User: How can an antibody grip a mostly helical surface where acidic side chains lie among tyrosines and small nonpolar patches? Covering those patches risks burying charges without partners. The target is an HTH dtxR-type domain-containing protein from Bacillota.

Target sequence: MELRASGEDYLEAVLVLDQSMEQVRAIDVAQYLGFAKTSVSHGLRLLREGGFLDRDAAGYLHLTEIGRETAEKIYARHCFFAQWLTGAGIDPETAERDACRMEHAISEESFRILMKALEKR

Starting antibody Fv: VH: QVQLQQSGPRLVRPSQTLSLTCAISGDSVSNSKNVWSWIRQSPSRGLEWLGRTFYKSRWGNDYAVSVKSRITVNPDTSRNQFTLQLNSVTPEDTALYYCARGRNYGPFSVNPPFDYWGQGTLVTVSS VL: QSALTQPASVSGSPGQSITISCTGTSSDVNAQIQVNWYQQHPDKAPKVLLYEASRRPSGVSSRFSGSKSGNTASLTISGLQAEDQADYHCSSSRKGSPYVFGGGTKLTVL

A model of the two together, with the target as the first chain:
């Protein structure tokens, strides 16, 4: 099942929060993204049903192996585009916003080819 | 231009509460792109992050484990400032205290860099 | 709670390049964790030099560059100048804390 852009954002949020929090809950994702908890809860449920995410008995979120791999690839695309845009002179706020959109719009195969082409310049 | 101006007492007795204020100009404490932190520095421990406050749909806080039972960081939107309260201080809390702004441009950073710092307040905890 | 590992001091002559390392565990420094670098002159607040391991804020000289590999981030200063004499701090995140700092490195310019 192919993830929608909002599902990819939720998955990335769990990856990033897991780096600094002992345990991650749906409300932490909602706070981090600045969205209502009800909106985020629906997207997180779809991620669990899709096998990207688990929720334990205490309500804590855990990435599955596939979920982690997926989140790491999306995050790498984000970081590359944000760095490339700021290196080209775009202000950091605009670069982050554009990178967030670009990271969802490109396949992993196309990204790898594009990255090599941009790095050769 | 963003400026952070600190105020508060420089001498605190053991077992009392250390209270510091950071006044913000050129930005808003409720700006959802920013997080507002307290950091301290001592020769023995170096730089140590203590806690932060931030607004994203609602007010939130994060506190360092080492001080979590004793610390509160609060925003004050009417005065455009945020405060540190550290309870039950000991001489080991003697340090140079800074407030700082972290600017968060999107969902990918839990640790945005501190781009503006207050001038620092050296607080001595001594009887 | 342990600091990230930095060398206590480094030195170099004007015009040389030097590198300062910042090492943690895989939970402190890895491909996903953002590492920041700060310069601090005596009696002044730290100033951000790099964020996300290698990105420079506006106004920071291109002589400052950064990289990250495995559990180690590196700050490189090329074309060393007298004004570069300062303390340098790295920071990363850790389970339970969005920020953990390194112990700091004193750079002496000879």
């Amino acid at each position: 099942m192919e993830l929608r852009a909002s599902g990819e954002d939720y998955l990335e949020a769990v990856l990033v929060l897991d780096q600094s929090m002992e345990q991650v809950r749906a409300i932490d994702v909602a706070q981090y993204l600045g969205f209502a908890k009800t909106s985020v809860s629906h997207g997180l449920r779809l991620l669990r049903e899709g096998g990207f995410l688990d929720r334990d008995a205490a309500g804590y979120l855990h990435l599955t192996e596939i979920g982690r791999e997926t989140a790491e690839k999306i995050y790498a695309r984000h970081c590359f585009f944000a760095q490339w845009l700021t290196g080209a002179g775009i202000d950091p706020e605009t670069a982050e916003r554009d990178a967030c959109r670009m990271e969802h719009a490109i396949s992993e195969e196309s990204f790898r080819i594009l990255m090599k082409a941009l790095e050769k310049r | 231009q963003v400026q952070l101006q600190q105020s508060g007492p420089r001498l605190v007795r053991p077992s009392q509460t250390l209270s510091l204020t950071c006044a913000i100009s050129g930005d808003s404490v409720s700006n959802s792109k920013n997080v507002w932190s307290w950091i301290r520095q001592s020769p023995s421990r170096g730089l140590e992050w203590l806690g932060r406050t931030f607004y994203k749909s609602r007010w939130g806080n994060d506190y360092a484990v080492s001080v979590k039972s004793r610390i509160t960081v609060n925003p004050d939107t009417s005065r455009n400032q945020f405060t540190l309260q550290l309870n039950s201080v000991t001489p080991e809390d003697t340090a140079l205290y800074y407030c700082a702004r972290g600017r968060n441009y999107g969902p990918f950073s839990v640790n945005p860099p501190f781009d503006y710092w207050g001038q620092g307040t050296l607080v001595t905890v001594s009887s | 709670q342990s600091a990230l590992t930095q060398p206590a001091s480094v030195s170099g002559s004007p015009g040389q390049s030097i590198t300062i390392s910042c090492t943690g565990t895989s939970s402190d420094v890895n491909a996903q964790i953002q590492v920041n670098w700060y310069q601090q002159h005596p009696d002044k607040a730290p100033k951000v030099l790099l964020y996300e391991a290698s990105r420079r804020p506006s106004g920071v000289s291109s002589r400052f560059s950064g990289s990250k590999s495995g559990n180690t981030a590196s700050l490189t200063i090329s074309g060393l100048q007298a004004e570069d004499q300062a303390d340098y701090h790295c920071s990363s995140s850790r389970k339970g804390s969005p920020y953990v700092f390194g112990g700091g490195t004193k750079l002496t310019v000879l």

Expert: It has to balance packing against polar pairing. All structures and outcomes here are computational predictions, plausible but not measured. H: and L: mark the antibody's heavy and light chains, and target residues have no prefix. Numbering runs sequentially along each chain, following no antibody scheme.

User: What comes of methionine in place of L:Gln32 and proline in place of L:Ser93?

Expert: L:Gln32, in CDR-L1, lies against Glu72 and Tyr75, its backbone hydrogen-bonded to the latter. L:Ser93, in CDR-L3, grazes Gln19 and Ser20. This design ranks far higher and becomes the working design. The methionine finds no lasting contact, but the proline rests on Gln19 and Ser20, and H:Asn111 gains a hydrogen bond to Ser20. Proline may stiffen the loop in a useful shape, though neither edit is tested alone.

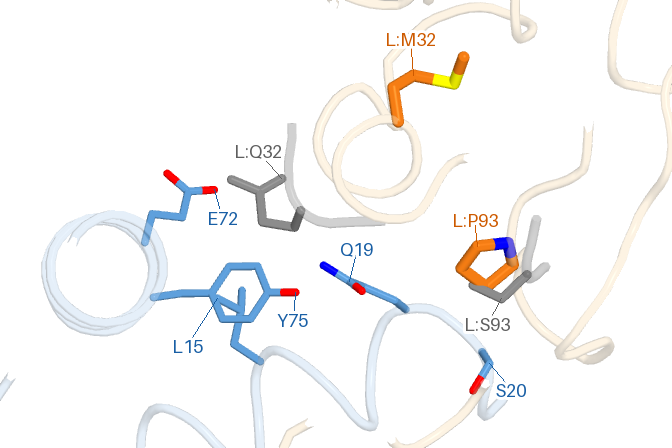
Proline in place of L:Ser93 and methionine in place of L:Gln32, with old side chains gray, new ones orange, and target residues, including Gln19, Ser20 and Tyr75, blue. Throughout, dashed lines are the polar contacts of just the one model drawn; only those that persist from model to model count as bonds in the text.

User: And isoleucine in place of L:Gln34, with asparagine in place of L:Arg55?

Expert: L:Gln34 hydrogen-bonds to Gln19. L:Arg55, in CDR-L2, lies across Ala82 and Gln83 and forms a salt bridge with Glu96. Predicted affinity decreases, so the working design stays. Isoleucine only brushes Val16 and Tyr75. Asparagine keeps the packing and hydrogen-bonds to Glu96 and the Gln83 backbone, but neutral bonds may not replace a charge pair.

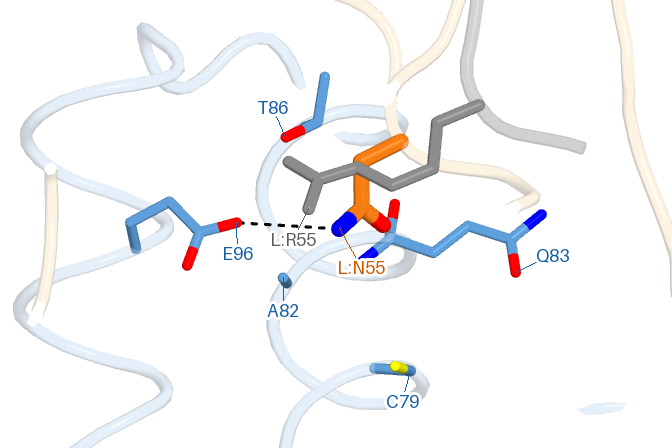
Asparagine in place of L:Arg55, near Ala82, Gln83 and Glu96.

User: What about threonine in place of L:Arg94 and glycine in place of L:Ser97?

Expert: L:Arg94 skims Gln19 and Ser20, while L:Ser97 bonds to Ser20 backbone to backbone. The ranking is essentially unchanged, and neither edit is kept. Threonine skims the same pair, and glycine just reaches Ser20. H:Asn111 loses its hydrogen bond and CDR-H3 some packing, perhaps offset by new CDR-L1 contacts with Asp18 and Gln19.

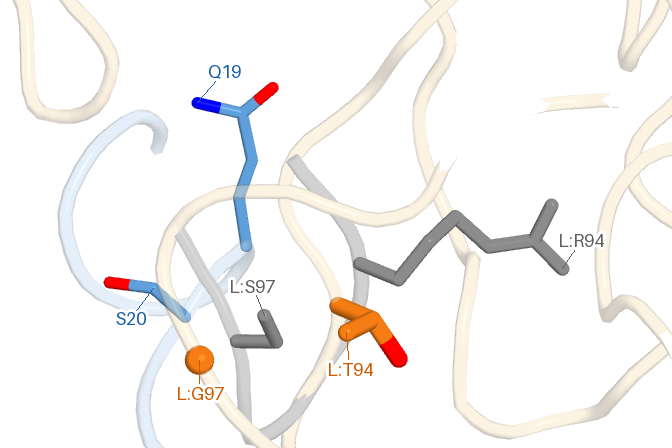
Threonine in place of L:Arg94 and glycine in place of L:Ser97, beside Gln19 and Ser20.

User: Tyrosine in place of both H:Ser109 and L:Lys95?

Expert: H:Ser109 has no consistent partner. L:Lys95 forms a salt bridge with Asp18, touches Glu22 and hydrogen-bonds to the Asp18 and Met21 backbones. The design is predicted to bind far more weakly. Its placement is too uncertain to read contacts from, but losing a positive charge beside two acids is a plausible cause.

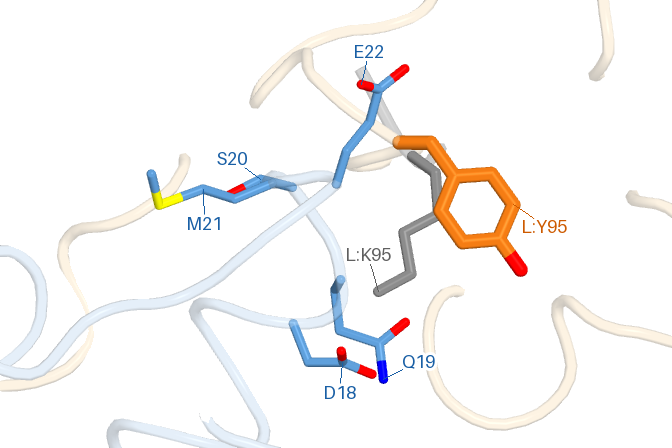
Tyrosine in place of L:Lys95, with Asp18, Met21 and Glu22.

User: How about glycine in place of H:Tyr105 and tryptophan in place of L:Ile33?

Expert: H:Tyr105, in CDR-H3, covers Pro92, Glu93 and Glu96, and L:Ile33 leans on Tyr75. This pair ranks much lower, with no reliable binding geometry. Glycine removes a broad packing surface and tryptophan may crowd Tyr75, so either could be responsible.

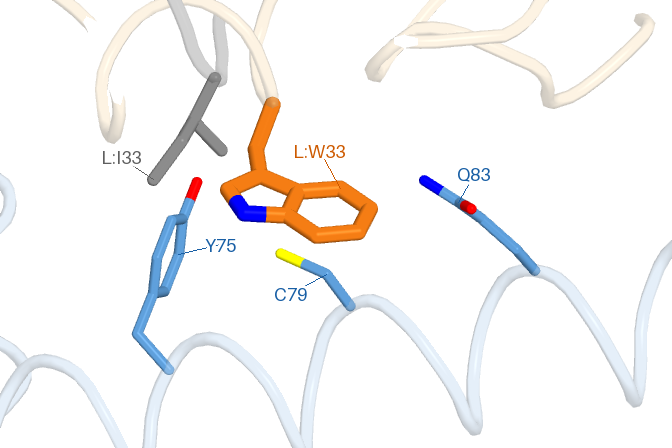
Tryptophan in place of L:Ile33, with Tyr75, Cys79 and Gln83.

User: Valine in place of L:Arg55, and asparagine in place of L:Pro93?

Expert: The arginine pairs with Glu96 and contacts Ala82 and Gln83, while the proline sits on Gln19 and Ser20. Predicted affinity decreases sharply. Valine nestles against Ala82, Gln83 and Thr86, and asparagine bonds to the Gln19 backbone. These gains apparently cannot repay the lost salt bridge and proline packing.

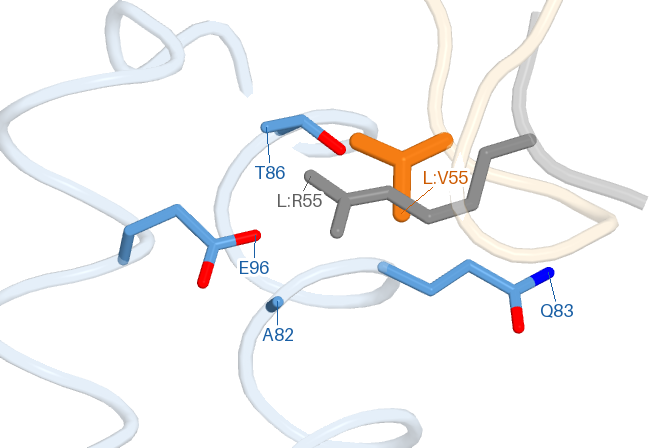
Valine in place of L:Arg55, near Ala82, Gln83, Thr86 and Glu96.

User: What happens with tryptophan in place of H:Pro107 and methionine in place of H:Val110?

Expert: Both belong to CDR-H3, where H:Pro107 meets Leu33 and Cys100, and H:Val110 meets Val16, Leu17 and Tyr32. The design ranks lower. Tryptophan retains only Leu33 and methionine only Leu17, suggesting that compact side chains fit this nonpolar patch better.

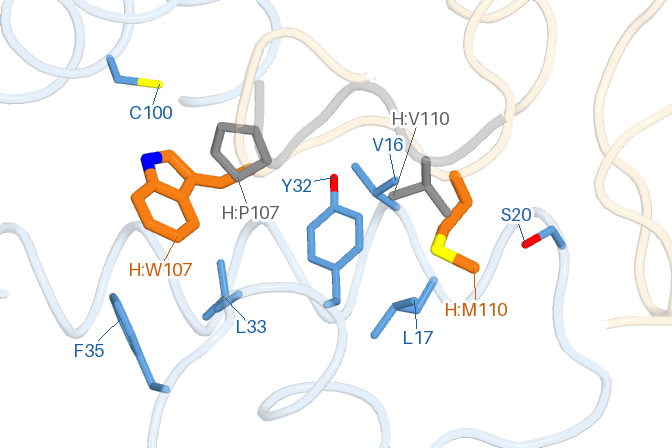
Tryptophan in place of H:Pro107 and methionine in place of H:Val110, among Leu17, Tyr32, Leu33 and Cys100.

User: Phenylalanine in place of L:Gln34, with glutamate in place of L:Ser97?

Expert: The glutamine hydrogen-bonds to Gln19, and the serine's backbone to that of Ser20. Much weaker binding is predicted, and the complex has no dependable arrangement. Phenylalanine cannot reproduce the amide's bond, and glutamate may be repelled by this acidic stretch of the target.

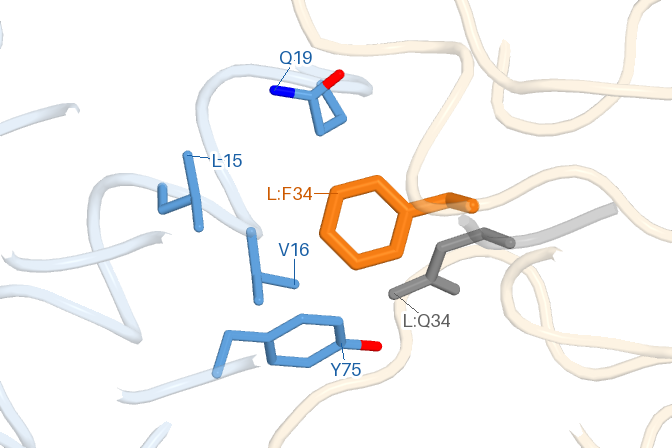
Phenylalanine in place of L:Gln34, with Val16, Gln19 and Tyr75.

User: And serine in place of L:Pro93, plus tyrosine in place of L:Arg94?

Expert: Both face Gln19 and Ser20, the proline closely and the arginine loosely. This design falls far below the working design in rank. No trustworthy contacts emerge, but the result fits the idea that proline braces CDR-L3. The tyrosine's bulk may also contribute.

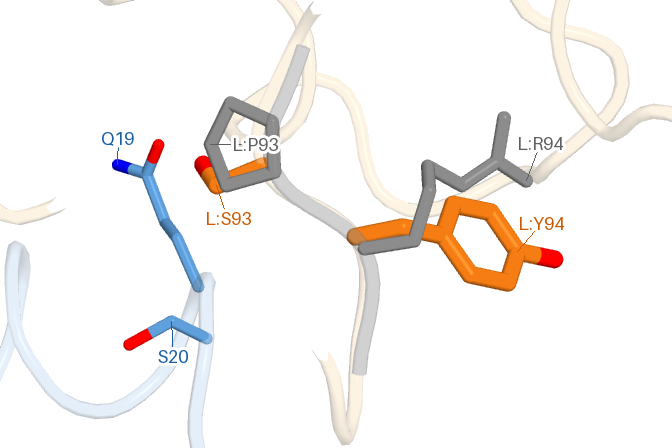
Serine in place of L:Pro93 and tyrosine in place of L:Arg94, with Gln19 and Ser20.

User: What of serine in place of H:Gly106 and aspartate in place of L:Gly96?

Expert: H:Gly106 hardly reaches Glu96, and L:Gly96 shares a backbone hydrogen bond with Ser20. There is a large decrease in predicted affinity. Serine gains a hydrogen bond to Glu96, but aspartate holds no contact, and H:Tyr105 and H:Val110 lose some packing. These loops may need glycine's small size or backbone freedom.

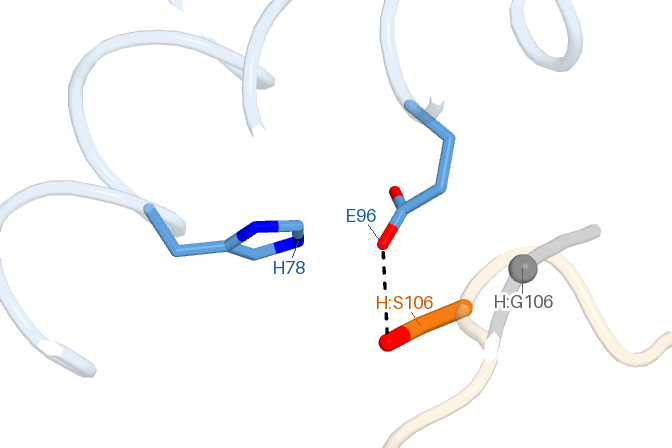
Serine in place of H:Gly106, near His78 and Glu96.

User: Isoleucine in place of H:Gly60, and asparagine in place of L:Ile33?

Expert: H:Gly60, in CDR-H2, makes no stable contact, while L:Ile33 rests on Tyr75. The result is predicted to bind more tightly and becomes the working design. The new isoleucine lies against Gln31 and Tyr32, H:Phe108 gains Phe35, and the asparagine only grazes Tyr75. The added heavy-chain packing is a likely explanation, although the two edits' effects cannot be separated.

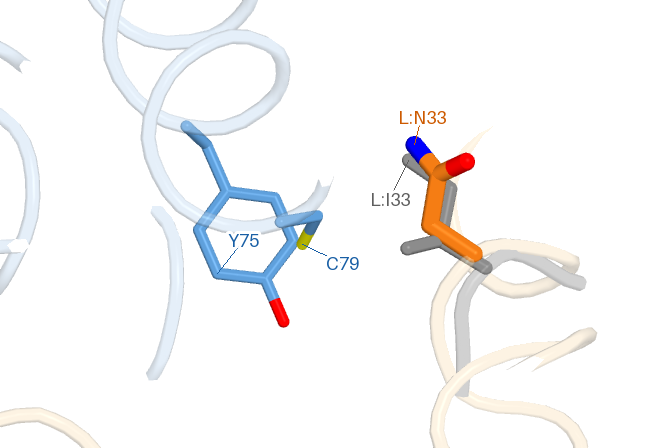
Asparagine in place of L:Ile33, near Tyr75 and Cys79.

User: How do tyrosine in place of H:Phe108 and isoleucine in place of H:Asn111 fare?

Expert: H:Phe108 sits among Asp9, Glu12, Ala13 and Phe35, and H:Asn111 hydrogen-bonds to Ser20. The design ranks far lower and cannot be placed with confidence. The extra hydroxyl may not fit, or isoleucine may disturb the loop. The Ser20 bond alone seems an insufficient explanation, since an earlier design loses it and holds its rank.

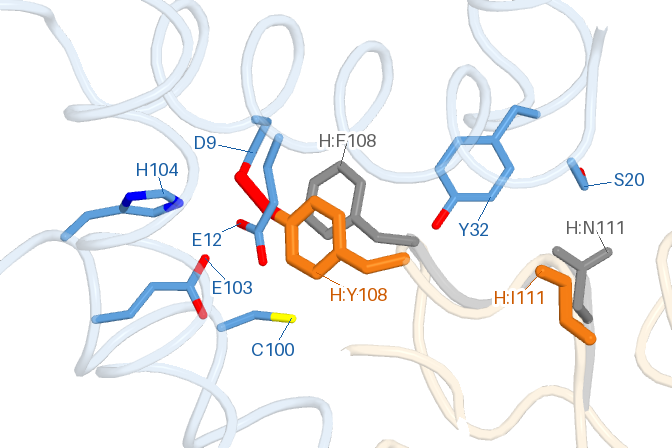
Tyrosine in place of H:Phe108 and isoleucine in place of H:Asn111, with Asp9, Glu12 and Ser20.

User: Histidine in place of H:Gly106, with glycine in place of L:Lys95?

Expert: H:Gly106 brushes Glu96, while L:Lys95 pairs with Asp18 and touches Glu22. Predicted affinity decreases greatly, and the bound geometry is unresolved. Crowding in CDR-H3 and loss of the salt bridge are both consistent with the earlier edits at these positions.

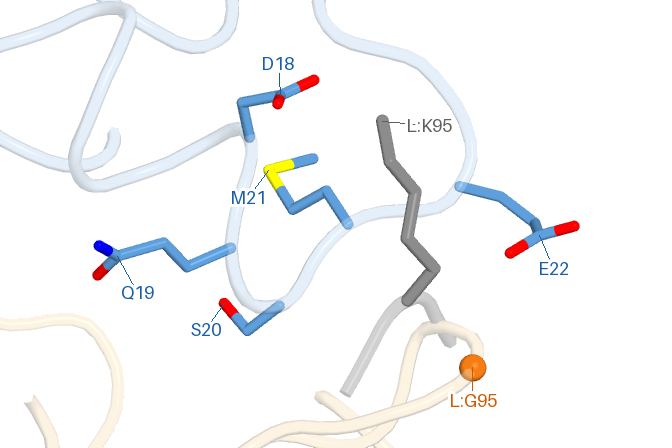
Glycine in place of L:Lys95, overlaid on the working design's pose beside Asp18 and Glu22.

User: And arginine in place of H:Lys56, with leucine in place of L:Pro98?

Expert: H:Lys56 lightly touches Gln31, Tyr32 and Gly34, as L:Pro98 does Ser20. This design ranks much lower. Arginine bonds to the Tyr32 backbone and leucine still just reaches Ser20, while H:Ile60 and H:Asp62 lose their packing against Tyr32. That loss or a reshaped CDR-L3 may matter, as the edited residues' own contacts do not explain the drop.

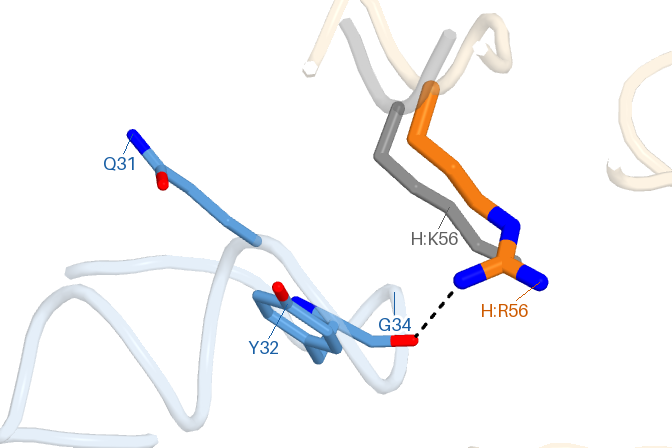
Arginine in place of H:Lys56, near Gln31, Tyr32 and Gly34.

User: Which design ranks highest overall?

Expert: The working design, carrying L:Met32, L:Asn33, L:Pro93 and H:Ile60. It ranks far above the start, and its interface is predicted with moderate confidence.

Its sequence: VH: QVQLQQSGPRLVRPSQTLSLTCAISGDSVSNSKNVWSWIRQSPSRGLEWLGRTFYKSRWINDYAVSVKSRITVNPDTSRNQFTLQLNSVTPEDTALYYCARGRNYGPFSVNPPFDYWGQGTLVTVSS VL: QSALTQPASVSGSPGQSITISCTGTSSDVNAMNQVNWYQQHPDKAPKVLLYEASRRPSGVSSRFSGSKSGNTASLTISGLQAEDQADYHCSSPRKGSPYVFGGGTKLTVL

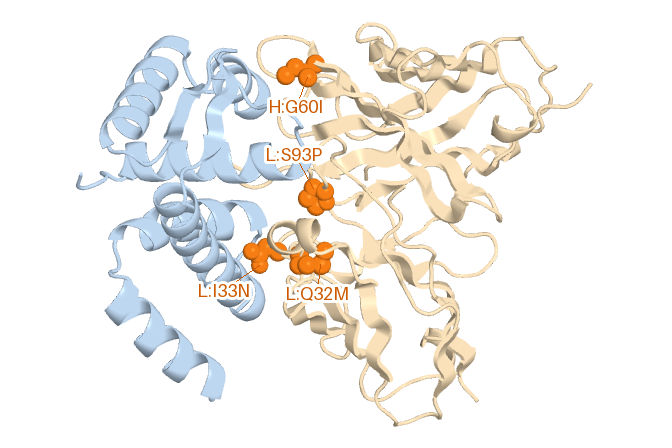
The whole complex, with the target pale blue, the antibody pale orange and side chains that differ from the start as orange spheres.

User: What does this target want from a binder?

Expert: The edits come in pairs, so each position's role is an inference. The predictions favor positive side chains facing the acids, with L:Lys95 at Asp18 and L:Arg55 at Glu96. They also favor fitted packing: aromatic rings at H:Tyr105 and H:Phe108, compact nonpolar residues at H:Pro107 and H:Val110, and H:Ile60 against Gln31 and Tyr32. Around Gln19, Ser20 and Tyr75, they prefer rigid L:Pro93, the backbone bond of L:Gly96 and a hydrogen-bonding amide at L:Gln34.

They disfavor removing those positive charges, enlarging the CDR-H3 residues that already fit, replacing H:Gly106 or the CDR-L3 prolines, and adding acids to CDR-L3.